Biochemist: The target is a bacterial YlxP-like protein, and the binder is a nanobody.

The target sequence is: MLLGILKVELFFPENGSLKEKRYYLRSIKDKIKANFNVSVAEIDHHDLWQRSQMAIVCVGAERSIVEETLAKVRNFFDRNYPEFIIGMSLDYLKV

The starting nanobody is: QVQLVETGGGLVQTGGSLRLSCKASGRTDTINAMGWFRQAPGKERDFVAKILLFGTKTTYADSVKGRFTISRDNASNMVYLLMNNLKPEDTAVYYCAAQRNWWPGDVDASSFDYWGQGTQVTVSS

A model of the two together, with the target as the first chain:
């Protein structure tokens, strides 16, 4: 069984409140869940109105499917939010 | 595993321009940033520039800001370093490098997982 973990660090230079950030993150999470078979959550910077770290997790029996799924999520961020990406990691664990 | 191959090095006069290219091959889906380091004789490898392969962020060493431009073409797995207004102190072996994981401030050589063989750049007076 393979676990894939994509972390994305986001910075929103024009965001002015935690409420505005949470609305924005809700939209991102909903789009990811609707298009990909993954779990998604904000995992850091909850109290910062301009910054978020999101984790996207995919589990599967086949490595190629897990890798393809997370590559597609990475492309989703690059296509829709390229100006906000300030960090990224992609890791795999055999479990 | 990722393989990196640099091209475009050579001899150039002070004030001249040179463009380095780096081709990535292999498991390129596992990398998120690419960049350039340089090493002059008797010196440690110094950071030059890096670019996120996803998003729009670039980072430059202070010594090259305004003269060097890093760019990418993900479709061809290429990263480029355009070097303008070259000076004798830019003479070095230039190395392409890649990071699996990229976070703000990760410019140390130890944060890069893959390295090319290097290409010589010589800037004459």
């Amino acid at each position: 069984m393979l676990l894939g973990i994509l972390k994305v660090e986001l910075f929103f230079p024009e965001n002015g409140s935690l409420k505005e950030k949470r609305y924005y993150l809700r939209s991102i999470k909903d789009k990811i869940k609707a298009n990909f078979n993954v779990s998604v959550a904000e995992i850091d910077h909850h109290d910062l109105w301009q910054r978020s770290q999101m984790a996207i997790v995919c589990v599967g029996a086949e490595r190629s499917i897990v890798e393809e799924t997370l590559a597609k999520v990475r492309n989703f961020f690059d296509r829709n939010y390229p100006e906000f990406i300030i960090g990224m990691s992609l890791d795999y664990l055999k479990v | 595993q990722v393989q990196l191959v640099e091209t475009g090095g050579g001899l150039v006069q002070t004030g001249g321009s040179l463009r380095l290219s780096c081709k990535a091959s292999g498991r390129t889906d596992t990398i998120n940033a690419m960049g350039w380091f340089r090493q002059a004789p008797g010196k440690e490898r110094d950071f030059v520039a890096k670019i996120l392969l996803f998003g729009t962020k670039t980072t430059y060493a202070d010594s090259v800001k305004g003269r060097f431009t890093i760019s990418r073409d993900n479709a061809s797995n290429m990263v480029y370093l355009l070097m303008n207004n070259l000076k004798p102190e830019d003479t070095a072996v230039y190395y392409c490098a890649a990071q699996r994981n990229w976070w703000p401030g990760d410019v140390d050589a130890s944060s890069f997982d893959y390295w090319g063989q290097g290409t010589q750049v010589t800037v004459s007076s």

Where do they meet?

Structural biologist: The site spans a helical surface of the target, including E67, R74, D78 and P82, and a strand running from I86 to Y92. The nanobody's CDR1 and CDR2 loops mainly face the helical part, while CDR3 lies along the strand. Numbering is sequential along each chain, with no antibody scheme. Every structure and change in binding here is predicted, not measured.

Biochemist: Each variant mutates the best nanobody so far, the incumbent, and is compared with it. What does F54G do to the starting design?

Structural biologist: F54, in CDR2, rests against the target's R74, D78 and M88. The variant ranks far lower, with no reliable binding pose. Glycine probably leaves a hole where the ring bridges helix and strand, and it may also loosen the loop.

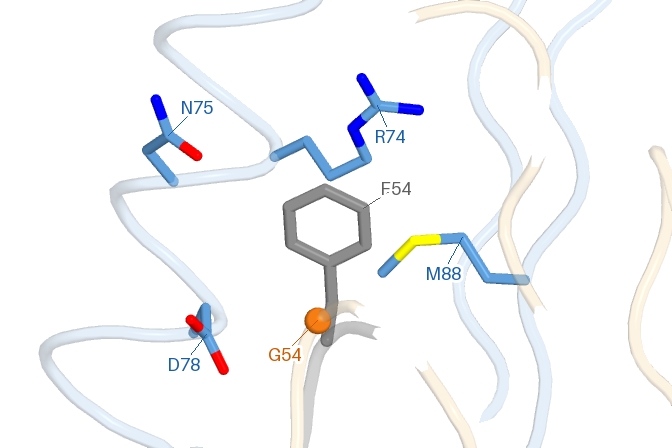
F54G is overlaid on the earlier pose, with the old side chain gray, the new residue orange and target R74, N75, D78 and M88 blue. Dashes in these pictures mark polar contacts in a single prediction; the description keeps to bonds found in a majority of the models.

Biochemist: And F54Y, at the same position?

Structural biologist: This adds a hydroxyl to the ring lying on those three target residues. The modelled interface improves, making this the incumbent. Y54 keeps the packing and gains a hydrogen bond to target R74, which likely explains the benefit.

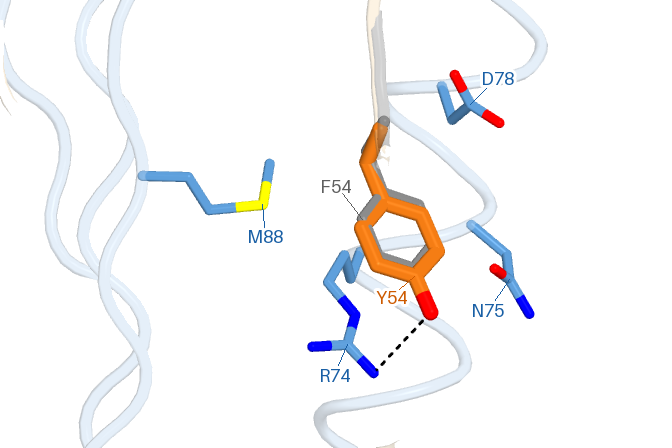
F54Y is shown beside target R74, N75, D78 and M88.

Biochemist: What about N32S, in CDR1?

Structural biologist: N32 hydrogen-bonds to target R74 and sits against M88. The mutation is predicted to be deleterious. Serine loses the bond and only grazes M88, so it seems too short to serve both partners.

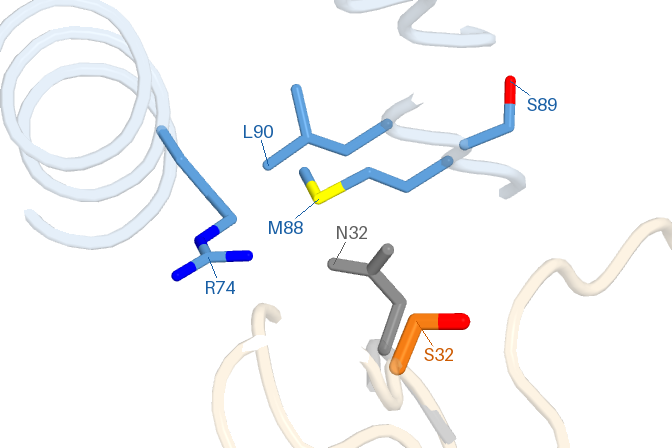
N32S appears with target R74, M88, S89 and L90.

Biochemist: How does T56P fare?

Structural biologist: T56, in CDR2, leans on the target's P82. The modelled interface deteriorates sharply, and the nanobody cannot be placed with confidence. Proline restricts the backbone and removes its amide hydrogen, which may distort this turn.

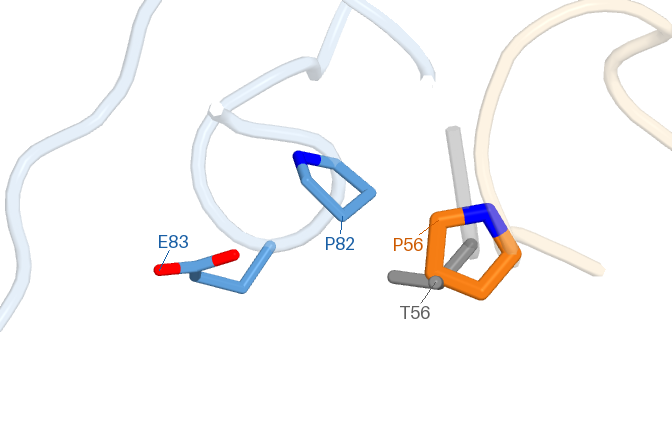
T56P is drawn near target P82 and E83.

Biochemist: Suppose two mutations come together, N32D/G55A.

Structural biologist: N32 contacts target R74 and M88, while the backbone of G55 in CDR2 hydrogen-bonds to D78. The pair ranks far lower and has no dependable pose. Aspartate might seem to suit arginine, but it gives up asparagine's hydrogen-bond donor, and alanine may strain a turn that needs glycine. Either could be responsible.

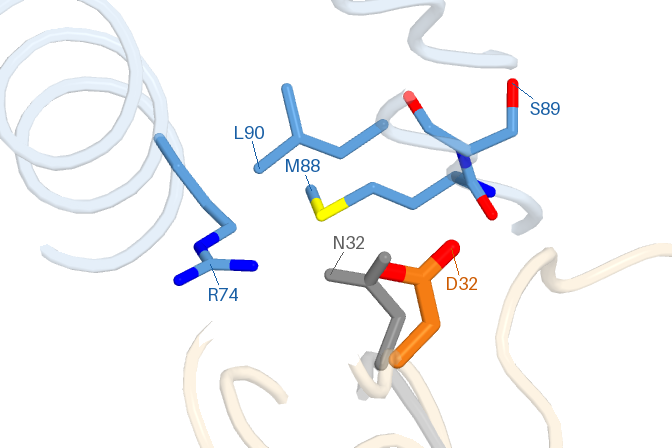
N32D is overlaid on the earlier pose beside target R74, M88, S89 and L90.

Biochemist: What happens with Y54Q?

Structural biologist: The tyrosine bonds to target R74 and covers it, along with D78 and M88. Glutamine is predicted to be strongly deleterious, leaving no convincing complex. It can form hydrogen bonds, but presumably cannot replace the ring's broad, flat surface.

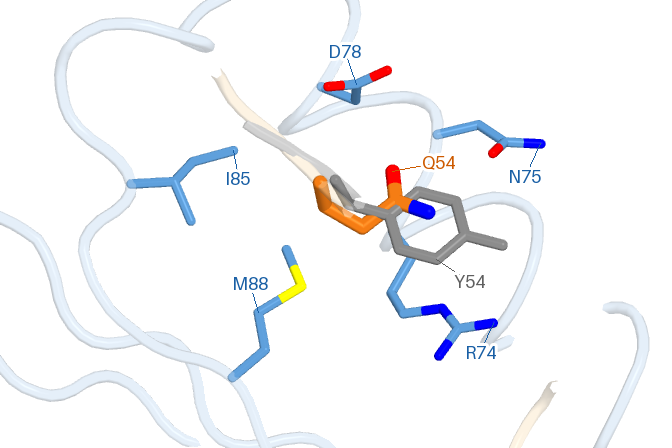
Y54Q is shown among target R74, N75, D78, I85 and M88.

Biochemist: And Y54W/P104G?

Structural biologist: Y54 occupies that same patch, and P104 in CDR3 touches target I86. This variant ranks far below the incumbent, with its placement uncertain. Tryptophan could be too bulky, or glycine could cost CDR3 packing and rigidity. The pair does not tell us how tryptophan would do alone.

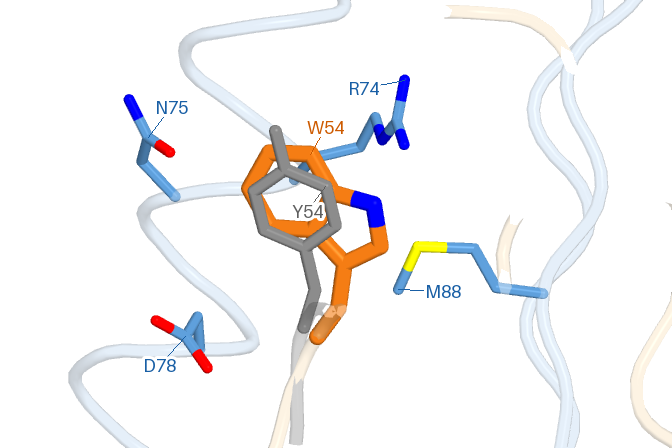
Y54W appears against target R74, N75, D78 and M88.

Biochemist: What does L52I/W103H do?

Structural biologist: L52 in CDR2 meets target I85, and W103 in CDR3 lies across E9, Q53 and G87. The modelled interface deteriorates severely, and no trustworthy pose emerges. Isoleucine branches closer to the backbone and histidine offers a smaller, more polar ring, so packing may suffer at either place.

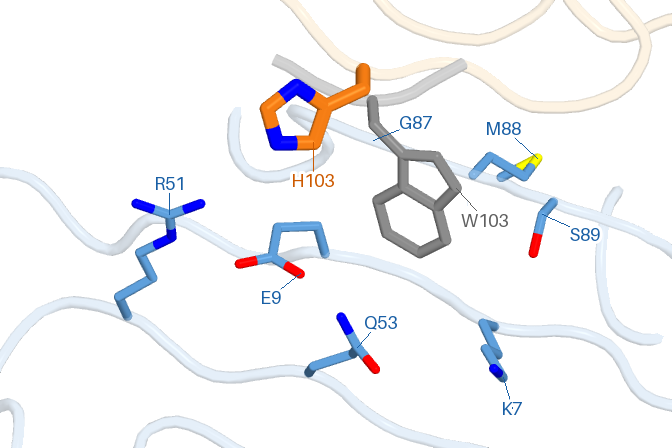
W103H is overlaid on the earlier pose near target residues including E9, Q53 and G87.

Biochemist: How about N101F, also in CDR3?

Structural biologist: N101 sits against S89 on the target's strand. Phenylalanine ranks much lower, without a credible pose. A large hydrophobic ring may fit poorly beside that small polar residue and the strand's backbone.

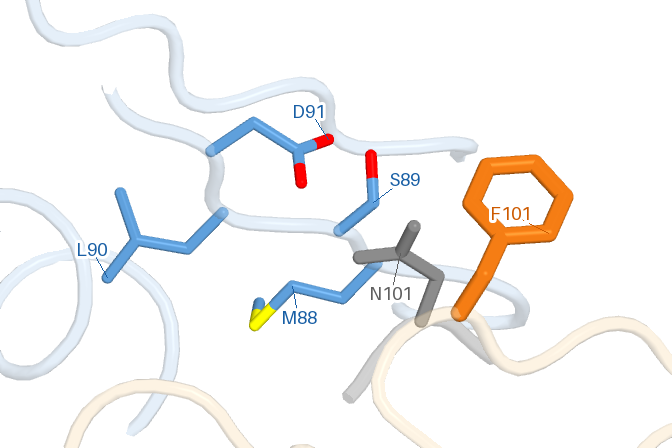
N101F is drawn alongside target M88, S89, L90 and D91.

Biochemist: And the combination G55V/N101Y?

Structural biologist: It replaces the glycine whose backbone bonds to target D78 and the asparagine next to S89. The combination is predicted to be highly deleterious, and the binding arrangement is unresolved. That fits a dislike of rings at binder position 101, although valine could equally disrupt the CDR2 turn.

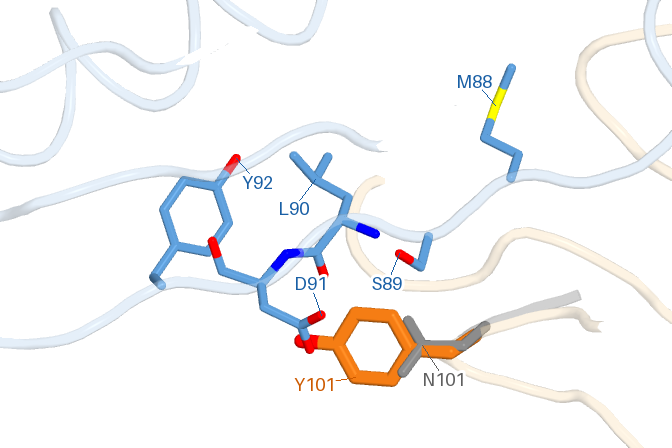
N101Y is overlaid on the earlier pose along target M88 to Y92.

Biochemist: What comes of R100Q?

Structural biologist: R100, in CDR3, forms a salt bridge with target D91. The mutation is predicted to be roughly neutral, and the incumbent keeps arginine. Glutamine loses the bridge and merely brushes target M88. Perhaps the charge pair's attraction does little more than repay the cost of shedding water.

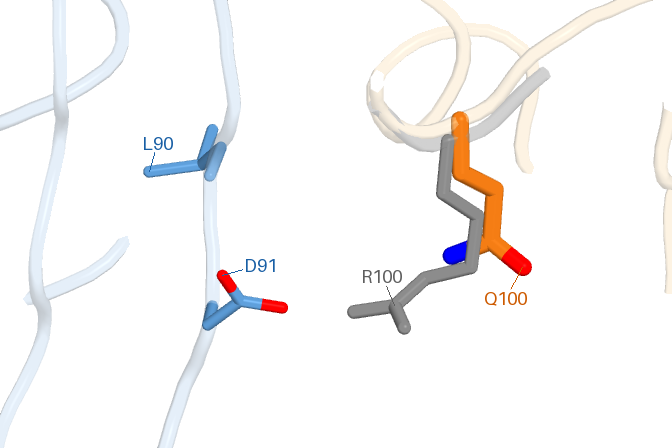
R100Q is shown with target L90 and D91.

Biochemist: Where does D29E/Y54K land?

Structural biologist: D29, in CDR1, makes a backbone hydrogen bond to target R74 but lies near E67, another negative charge. Y54 covers target R74, D78 and M88. The variant ranks far lower, with no reliable pose to inspect. Lysine removes the ring and would bring positive charge near R74, while glutamate retains the possible repulsion from E67. Their effects cannot be separated.

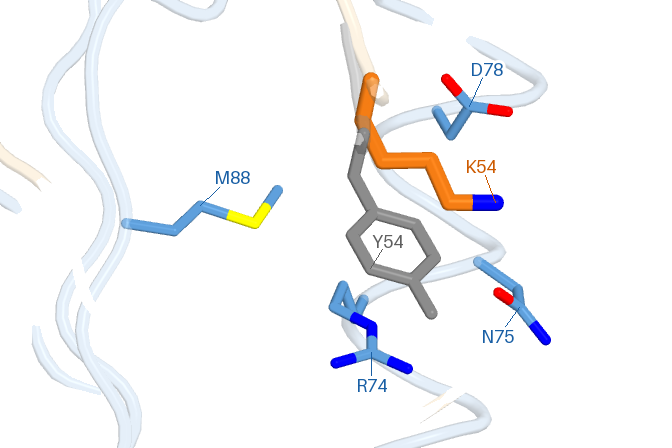
Y54K appears beside target R74, N75, D78 and M88.

Biochemist: What about D29S/W102S?

Structural biologist: D29 is that acid near target E67. W102, in CDR3, rests on target G87, hydrogen-bonds to the backbone of I86 and pairs backbone to backbone with M88. The modelled interface improves greatly, and both serines join Y54 in the incumbent.

S29 keeps the backbone bond to R74 without the like charge, and S102 keeps the pairing with M88. Elsewhere, binder L52 gains packing with target I86, binder W103 with M88, and binder T56 forms a backbone bond with P82. Relief of repulsion may help, as may closer seating without the bulky tryptophan, but neither mutation is tested alone.

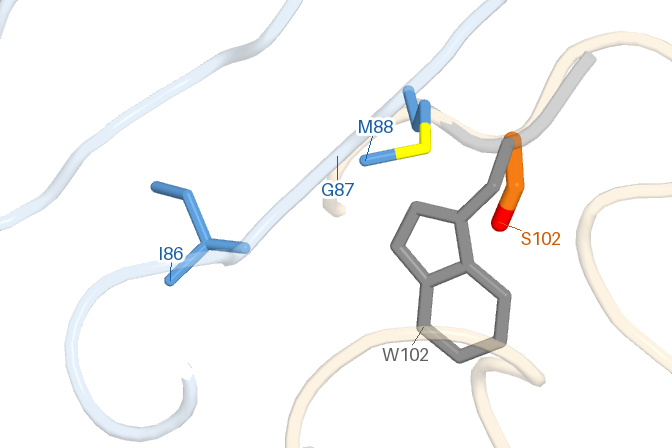
W102S is drawn against target I86, G87 and M88.

Biochemist: On that background, what does W103F do?

Structural biologist: W103 now spreads over target K7, E9, Q53, G87, M88 and S89. The variant ranks about level, so tryptophan stays. Phenylalanine loses K7 and Q53 but keeps the rest, suggesting that a smaller hydrophobic ring covers what matters.

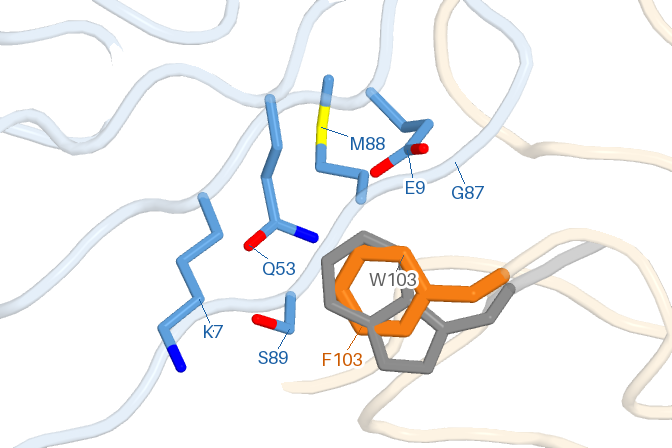
W103F is shown with target K7, E9, Q53, G87, M88 and S89.

Biochemist: And N32V/T56H?

Structural biologist: N32 links target R74 and M88, while T56 touches P82 and bonds to its backbone. The modelled interface deteriorates. Histidine preserves both P82 contacts, and valine still meets M88 but loses the hydrogen bond to R74. That loss is the likelier cause, since it echoes N32S, though histidine may contribute.

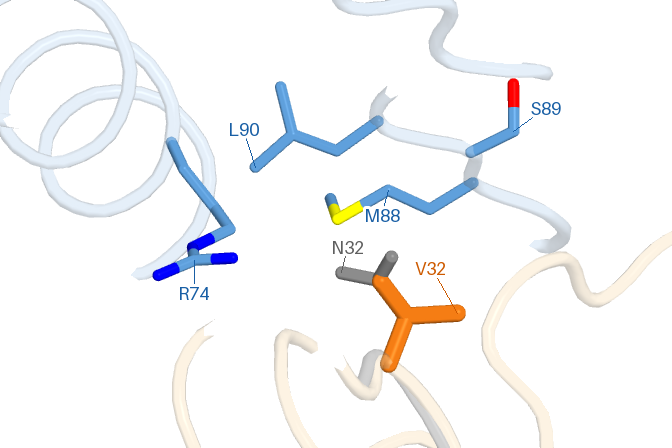
N32V appears near target R74, M88, S89 and L90.

Biochemist: How does P104I compare?

Structural biologist: P104 lies against target I86. The mutation is predicted to be beneficial and enters the incumbent. Isoleucine keeps that packing and adds a backbone-to-backbone hydrogen bond with I86, plausibly because it has the amide hydrogen proline lacks. Binder S102 gains another bond to the backbone of target M88, while W103 loses contact with K7, Q53 and M88. Better pairing along the strand appears to outweigh those losses.

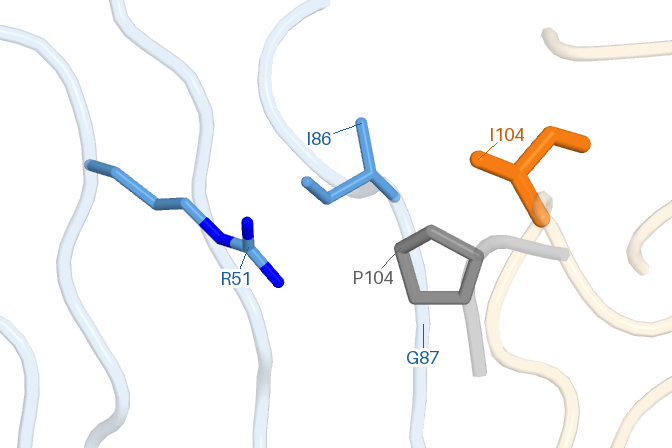
P104I is drawn with target R51, I86 and G87.

Biochemist: Which design is best overall?

Structural biologist: The one carrying D29S/F54Y/W102S/P104I. It ranks far higher than the start, and its interface is predicted with confidence.

Its sequence is: QVQLVETGGGLVQTGGSLRLSCKASGRTSTINAMGWFRQAPGKERDFVAKILLYGTKTTYADSVKGRFTISRDNASNMVYLLMNNLKPEDTAVYYCAAQRNSWIGDVDASSFDYWGQGTQVTVSS

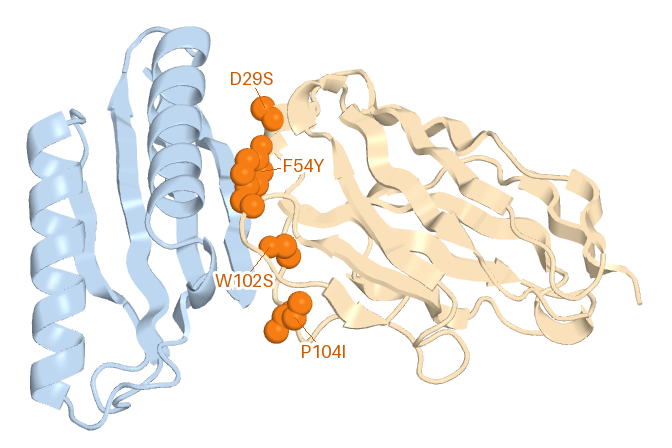
The final complex shows the target in pale blue and the binder in pale orange, with side chains that differ from the start as orange spheres.

Biochemist: So what does this target want from a binder?

Structural biologist: Around target R74, D78 and M88, the predictions favor an aromatic ring at binder position 54, preferably tyrosine, and asparagine at 32, each combining packing with a hydrogen bond to R74. In the best design, binder L52 covers I85 and I86, G55 bonds to D78, T56 engages P82 and E83, and R27 forms a salt bridge with E67, although that arginine is never varied.

Along the target's strand, they favor backbone pairing with I86 and M88, supplied by isoleucine at binder position 104 and serine at 102. That small side chain is favored together with an uncharged serine at 29, which removes an acid from near target E67. Binder position 103 accepts tryptophan or phenylalanine, and the salt bridge from 100 looks dispensable.

The predictions argue against losing the ring at 54, shortening 32, or placing proline at 56 or an aromatic ring at 101. Replacing G55 also looks risky, though that evidence comes only from paired mutations.